# Reading an Interface One Edit at a Time: A Helical Minibinder on a DUF433 Domain

The target is a DUF433 domain-containing protein from the Rhizobium/Agrobacterium group.

Target sequence: MSELHRITFDPHICSGRPTIRGLRVRVKDVLELLASGATHEEILEDYPLLEAPDIVAALEYAARQSDHTVLRVA

Starting binder sequence: SLEDAMQIVHLLRMVVKRFRNGKIESGVKRVFFIAKLAKELGIEEGLEKLHSLAKKYQSMVNAGASVKELTAFAKEIEKETEEVIKKMEEAMQ

Co-folded model of the target and the binder:
């Protein structure tokens, strides 16, 4: 079940960067914590307003973005 | 912004909690995350000493420092984290 609906884009929040459910938590913040070895439990402790599906949403978003080709076509 | 500063203070409080619970490695990793986040937010003033202490901790780990040495040094990091929190909260008032 997709959680992508949790990803928000609001120009007044984090300069329009992808965020979680309108919170001041960027997708980038969640992903960097995961990359540093943080467990889901640790992330939820750091950001108590997050929910477990929010971490899934961040990963789903990153997976979709990584599948897009960055074209430097001449 | 005030909201950005409040977020950094909360994360710093979680670092202190991790140190008090014996989760030193997790706490040090969070210091690195916080330093990077604060730089991106333009509010890195006052975090320089804390960041340097985290770097020294990691250097001590890489050099094979004993658990006793690392635990003792972790107390310095915890103390500095508390000082940063105090200073940031005072500046927000």
């Amino acid at each position: 079940m997709s959680e992508l609906h949790r990803i928000t884009f609001d120009p007044h929040i984090c300069s329009g960067r992808p965020t979680i459910r309108g919170l001041r938590v960027r997708v980038k913040d969640v992903l960097e914590l995961l990359a540093s070895g943080a467990t889901h439990e640790e992330i939820l402790e750091d950001y108590p307003l997050l929910e477990a599906p929010d971490i899934v949403a961040a990963l789903e978003y990153a997976a979709r973005q990584s599948d897009h080709t960055v074209l430097r076509v001449a | 912004s005030l909201e950005d500063a409040m977020q950094i203070v909360h994360l710093l409080r979680m670092v202190v909690k991790r140190f008090r619970n014996g989760k030193i490695e997790s706490g040090v990793k969070r210091v690195f995350f916080i330093a990077k986040l604060a730089k991106e937010l333009g509010i890195e003033e006052g975090l320089e000493k804390l960041h340097s202490l985290a770097k020294k901790y990691q250097s001590m780990v890489n050099a094979g420092a004993s658990v006793k040495e690392l635990t003792a040094f972790a107390k310095e990091i915890e103390k500095e984290t508390e000082e940063v929190i105090k200073k940031m909260e005072e500046a927000m008032q």

The structures and the effects described here are all computed; they are likely, but no experiment has verified them.

## Helix 1 and the acidic patch

The first design makes the edit Q to D at position 7, in the binder's helix 1. With it, the binder is predicted to hold the target about as firmly as the parent sequence, our name for the best design so far. Q7 hydrogen-bonds to the backbone of the target's R24; D7 makes a salt bridge with R24 instead. One polar contact replaces another on the same residue, which may be why little changes. The parent sequence stays as it was, with Q7.

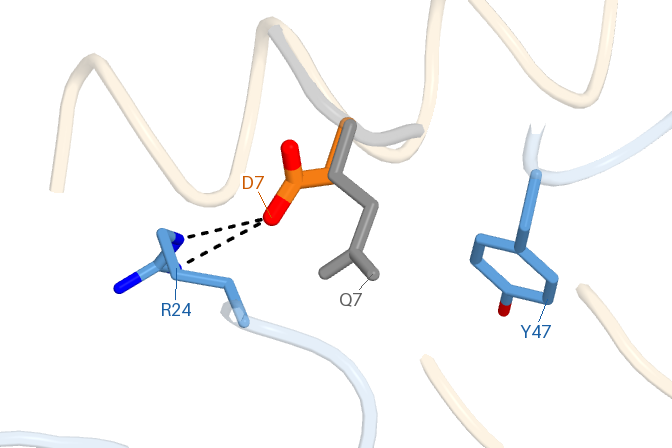
Close-up of the edit Q to D at position 7, with the old side chain in gray, the new one in orange and target residues R24 and Y47 in blue. These views use one predicted model apiece and draw its polar contacts as dashes; some don't hold up in repeat predictions, and the text doesn't count them.

The next design makes the edit R to M at position 30, in the binder's helix 2. Summed up in a word, its predicted effect is "worse", and by a wide margin. In the parent sequence, R30 packs against the target's L33 and forms salt bridges with E42 and D46. The model finds no placement of the variant that it trusts, so the new contacts can't be read. A likely reason for the drop is charge: methionine is neutral and can't pair with two acids. R30 stays.

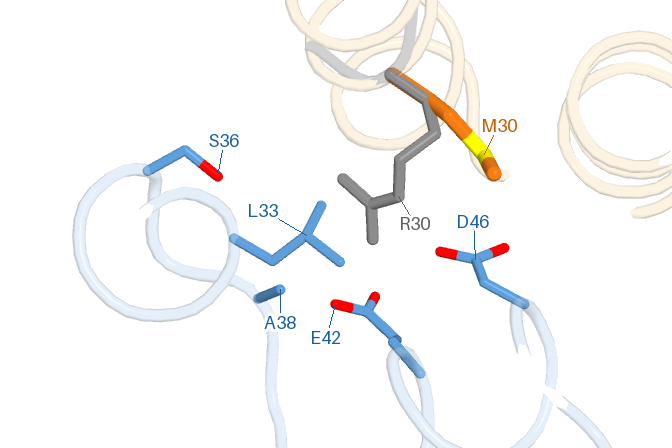
Close-up of the edit R to M at position 30, with the variant laid onto the earlier design's pose and target residues L33, S36, A38, E42 and D46 drawn.

Back in helix 1, a design makes the edit M to F at position 14. With this edit, the binder is expected to hold the target far less firmly. M14 only grazes the target's E45 and D46, so there is little direct contact to lose. The variant's position is again too uncertain to interpret. Perhaps the bulkier, more rigid ring is hard to accommodate here, but the contacts don't settle it. M14 stays.

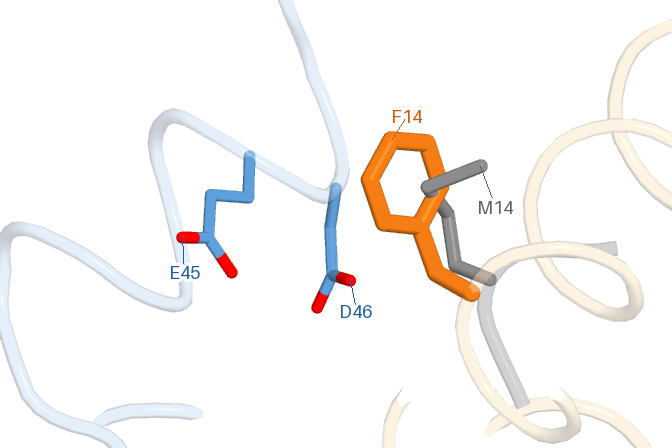
Close-up of the edit M to F at position 14, with target residues E45 and D46 drawn.

Near the start of helix 1, a design makes the edit E to Q at position 3. In a word, the modelled effect is "better", by a clear step. That may surprise you: E3 packs against the target's R24 and forms a salt bridge with it, while Q3 makes only slight contact. Elsewhere, the binder's R18 now packs on E42, and L11 no longer packs on Y47. One possible reading is that the charge at position 3 is dispensable because the binder's D4 still pairs with R24. The edit is carried forward, so the parent sequence now has Q3.

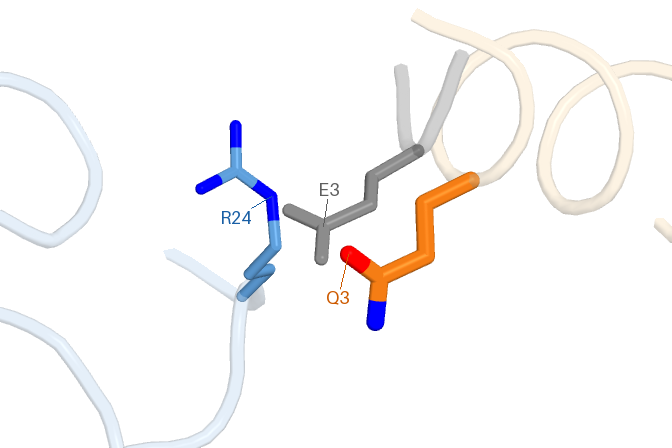
Close-up of the edit E to Q at position 3, with target residue R24 drawn.

## The centre of helix 2 and its acidic neighbours

A design makes the edit F to L at position 33, in the middle of helix 2. With it, the binder is predicted to hold the target much less firmly. F33 packs on the target's D29, E32 and L33; L33 of the binder keeps E32 and the target's own L33 but loses D29. New contacts appear elsewhere, with the binder's L11 on Y47 and R18 in a salt bridge with E42, yet they don't make up for it. The smaller, non-aromatic side chain probably covers less of this surface. F33 stays.

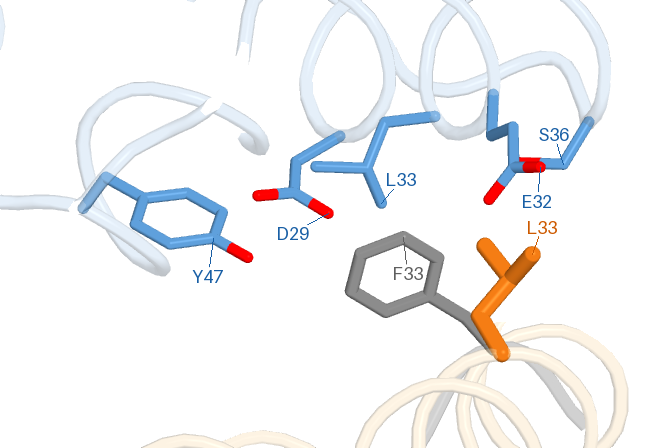
Close-up of the edit F to L at position 33, with target residues D29, E32, L33, S36 and Y47 drawn.

In helix 1, a design makes the edit R to V at position 18. The one-word summary of its computed effect is "worse", and the drop is large. R18 does several jobs: it hydrogen-bonds to the backbone of the target's E42, packs on that residue, and forms salt bridges with E45 and D46. The variant has no reliable predicted placement. Valine has neither charge nor polar groups in its side chain, so it presumably can't replace arginine among these acids. R18 stays.

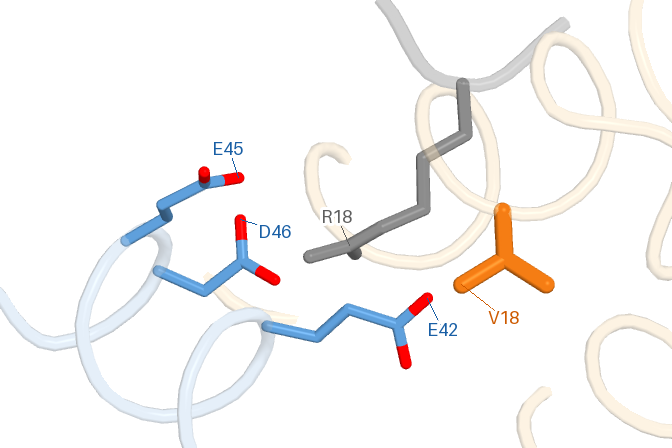
Close-up of the edit R to V at position 18, with target residues E42, E45 and D46 drawn.

## The basic end of helix 2 and the outer face

Towards the end of helix 2, a design makes the edit E to D at position 40. With this edit, the binder is modelled as holding the target far less firmly. The contacts don't explain it well: D40 keeps the salt bridges that E40 makes with the target's R26 and K28, and even moves away from the like charge of D29. The binder's Q7 swaps packing on Y47 for a hydrogen bond to it. Aspartate is one carbon shorter than glutamate, so reach may matter, but that is only a guess. E40 stays.

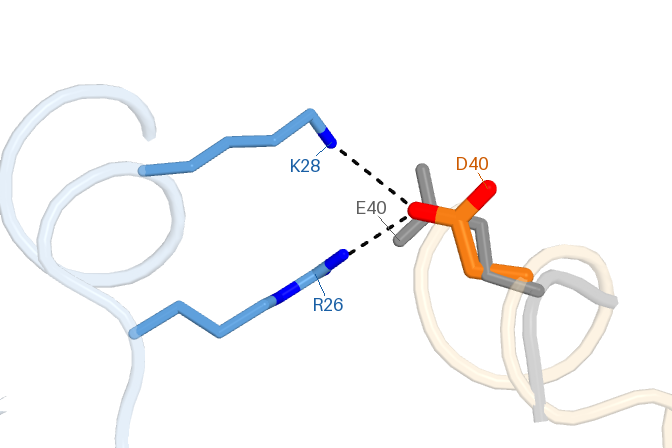
Close-up of the edit E to D at position 40, with target residues R26 and K28 drawn.

Far from these contacts, in helix 4, a design makes the edit A to K at position 72. Summed up in a word, its predicted effect is "neutral". Neither A72 nor K72 has a lasting contact with the target, so a positive charge added here has no evident partner to help or harm. The parent sequence keeps A72.

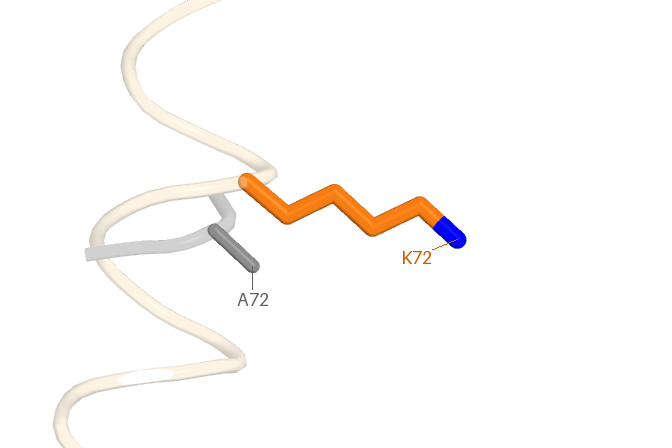
Close-up of the edit A to K at position 72, where no target residue is close enough to be drawn.

## Return to the acidic patch

Position 30 comes up again, this time with the edit R to Y. With it, the binder is expected to hold the target far less firmly. The contacts at stake are the same: R30 packing on the target's L33 and pairing with E42 and D46. Once more the model offers no dependable placement. Tyrosine brings an aromatic ring and a hydroxyl but no positive charge, and as with methionine, that missing charge is the likeliest problem. R30 stays.

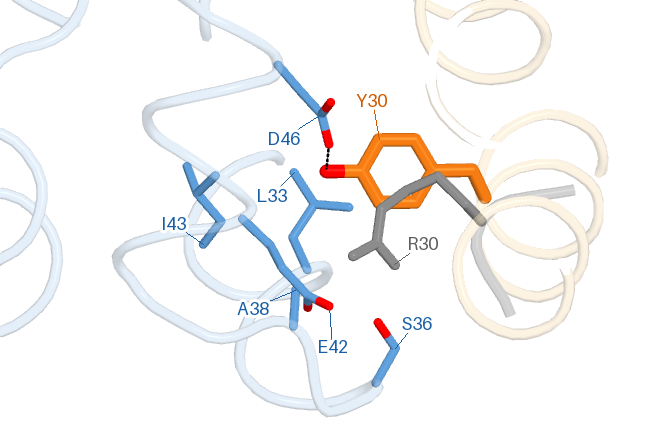
Close-up of the edit R to Y at position 30, with target residues L33, S36, A38, E42, I43 and D46 drawn.

In helix 1, a design makes the edit H to V at position 10. In a word, the modelled effect is "worse", again by a wide margin. H10 hydrogen-bonds to the backbone of the target's E45 and D46 and packs on D46 and P48. V10 has no steady contact at all. Packing gained by the binder's Q3 on R24 and L11 on Y47 doesn't compensate. Valine's side chain can't hydrogen-bond, which plausibly accounts for much of the loss. H10 stays.

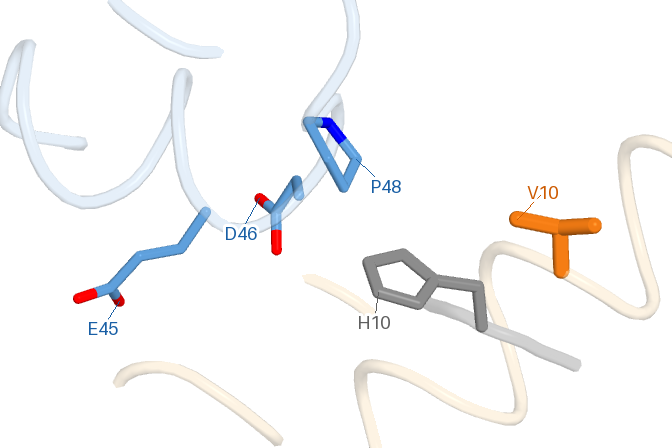
Close-up of the edit H to V at position 10, with target residues E45, D46 and P48 drawn.

## Along helix 2, from S36 to the basic end

A design makes the edit L to A at position 37. With this edit, the binder is predicted to hold the target about as firmly as before. L37 lies at the fringe, only brushing the target's R26, D29 and Y47, and A37 has no steady contact. Meanwhile a hydrogen bond to the backbone of D46 passes from the binder's H10 to its Q7. Trimming a side chain that contributes so little contact would be expected to cost little. The parent sequence keeps L37.

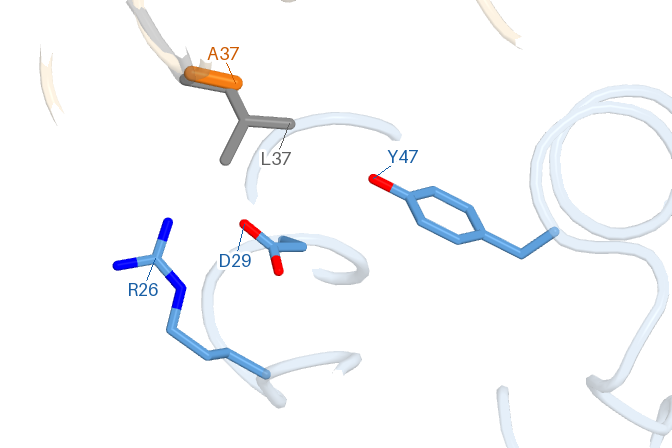
Close-up of the edit L to A at position 37, with target residues R26, D29 and Y47 drawn.

A design makes the edit K to G at position 29. Its computed effect, in a word, is "worse", and strongly so. K29 hydrogen-bonds to the backbone of the target's S36. Glycine has no side chain to make that bond, and no steady contact takes its place. Losing the bond is the simplest explanation. K29 stays.

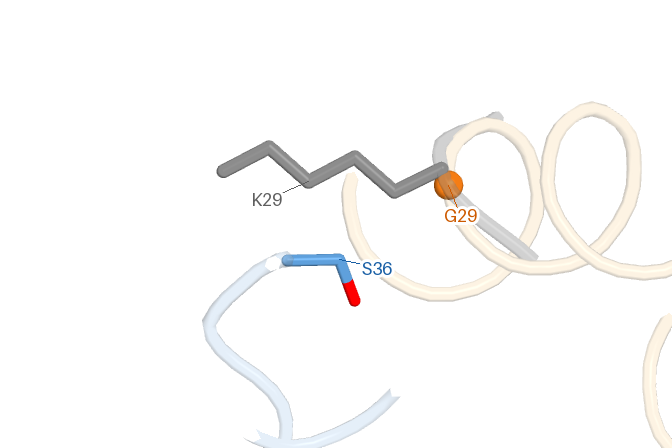
Close-up of the edit K to G at position 29, with target residue S36 drawn.

At the end of helix 2, a design makes the edit L to R at position 41. With it, the binder is predicted to hold the target more firmly, by a clear step. The new side chain's own contacts don't explain this: L41 touches nothing steadily, and R41 sits near the like charges of the target's R24 and R26. Other changes may help. Q3 packs on R24, Q7 hydrogen-bonds to R24's backbone and K17 forms a salt bridge with E45, though H10 loses its bond to D46's backbone. The edit is carried forward, so the parent sequence now has both Q3 and R41.

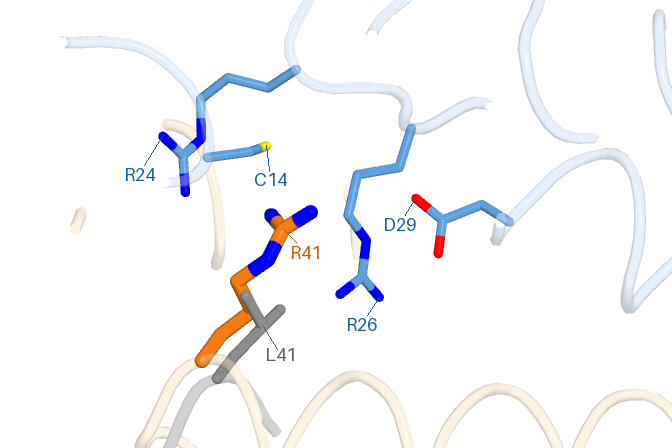
Close-up of the edit L to R at position 41, with target residues C14, R24, R26 and D29 drawn.

Position 29 returns with the edit K to V. In a word, the expected effect is "worse", a plain drop. The hydrogen bond to the backbone of the target's S36 disappears, leaving V29 just touching that residue, and the binder's S26 loses its hydrogen bond to E42. Valine's nonpolar side chain can't replace the lysine's bond, a likely part of the cost. K29 stays.

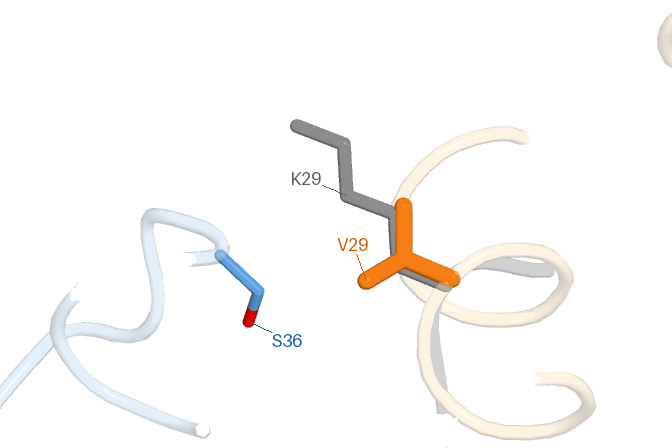
Close-up of the edit K to V at position 29, with target residue S36 drawn.

The same position then takes the edit K to Y. With this edit, the binder is modelled as holding the target less firmly, again a plain drop. Y29 is far from idle: it packs on S36 and hydrogen-bonds to the backbone of E32, while the binder's K23 gains a salt bridge with E42. Still, the bond to S36's backbone is gone, as is S26's bond to E42. Perhaps the new contacts are simply poorer substitutes. K29 stays.

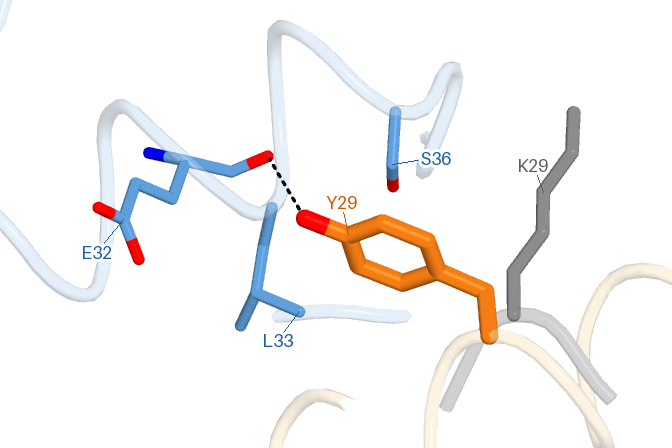
Close-up of the edit K to Y at position 29, with target residues E32, L33 and S36 drawn.

Position 33 is revisited with the edit F to M. The one-word summary of its predicted effect is "worse", by a wide margin. F33 packs on the target's D29 and L33; M33 packs on E32 and L33, losing D29 just as leucine does. The binder's R18 also loses its hydrogen bond to E42's backbone and its salt bridge with E45, and S26 loses its bond to E42. Since both replacements lack an aromatic ring, the ring itself probably matters. F33 stays.

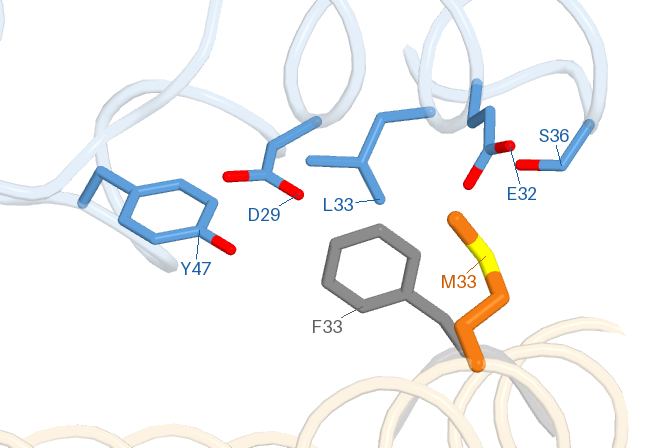
Close-up of the edit F to M at position 33, with target residues D29, E32, L33, S36 and Y47 drawn.

## The resulting complex

The best design overall is the parent sequence with Q3 and R41, predicted to be far better than the starting binder.

Final binder sequence: SLQDAMQIVHLLRMVVKRFRNGKIESGVKRVFFIAKLAKERGIEEGLEKLHSLAKKYQSMVNAGASVKELTAFAKEIEKETEEVIKKMEEAMQ

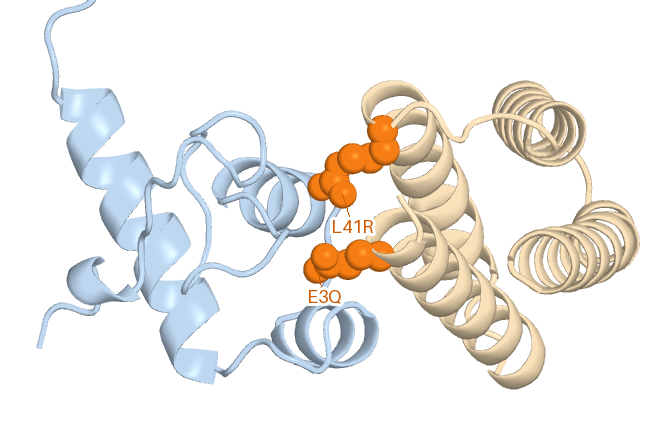
The whole final complex, with the target in pale blue, the binder in pale orange and the side chains that differ from the start as orange spheres.

## What this target wants from a binder

The predictions favor positive charge facing the target's acidic patch of E42, E45 and D46. Arginine at binder position 30 is the best-supported choice, since both neutral replacements fail badly; arginine at 18 is backed by one replacement. Beside them, position 33 favors phenylalanine over leucine or methionine, and position 29 favors a lysine that reaches the backbone of S36. Histidine at 10 and methionine at 14 look worth keeping, though each rests on a single comparison, and the reason at 14 is unclear.

Near the target's basic residues, follow the predictions rather than a simple charge rule. Glutamate at 40 is favored over aspartate, yet at 3 glutamine beats glutamate, and at 41 arginine beats leucine despite nearby like charges. Positions 7, 37 and 72 tolerate the edits tried. Above all, avoid removing the charge at 30 or 18, the ring at 33, or the hydrogen-bonding side chains at 10 and 29.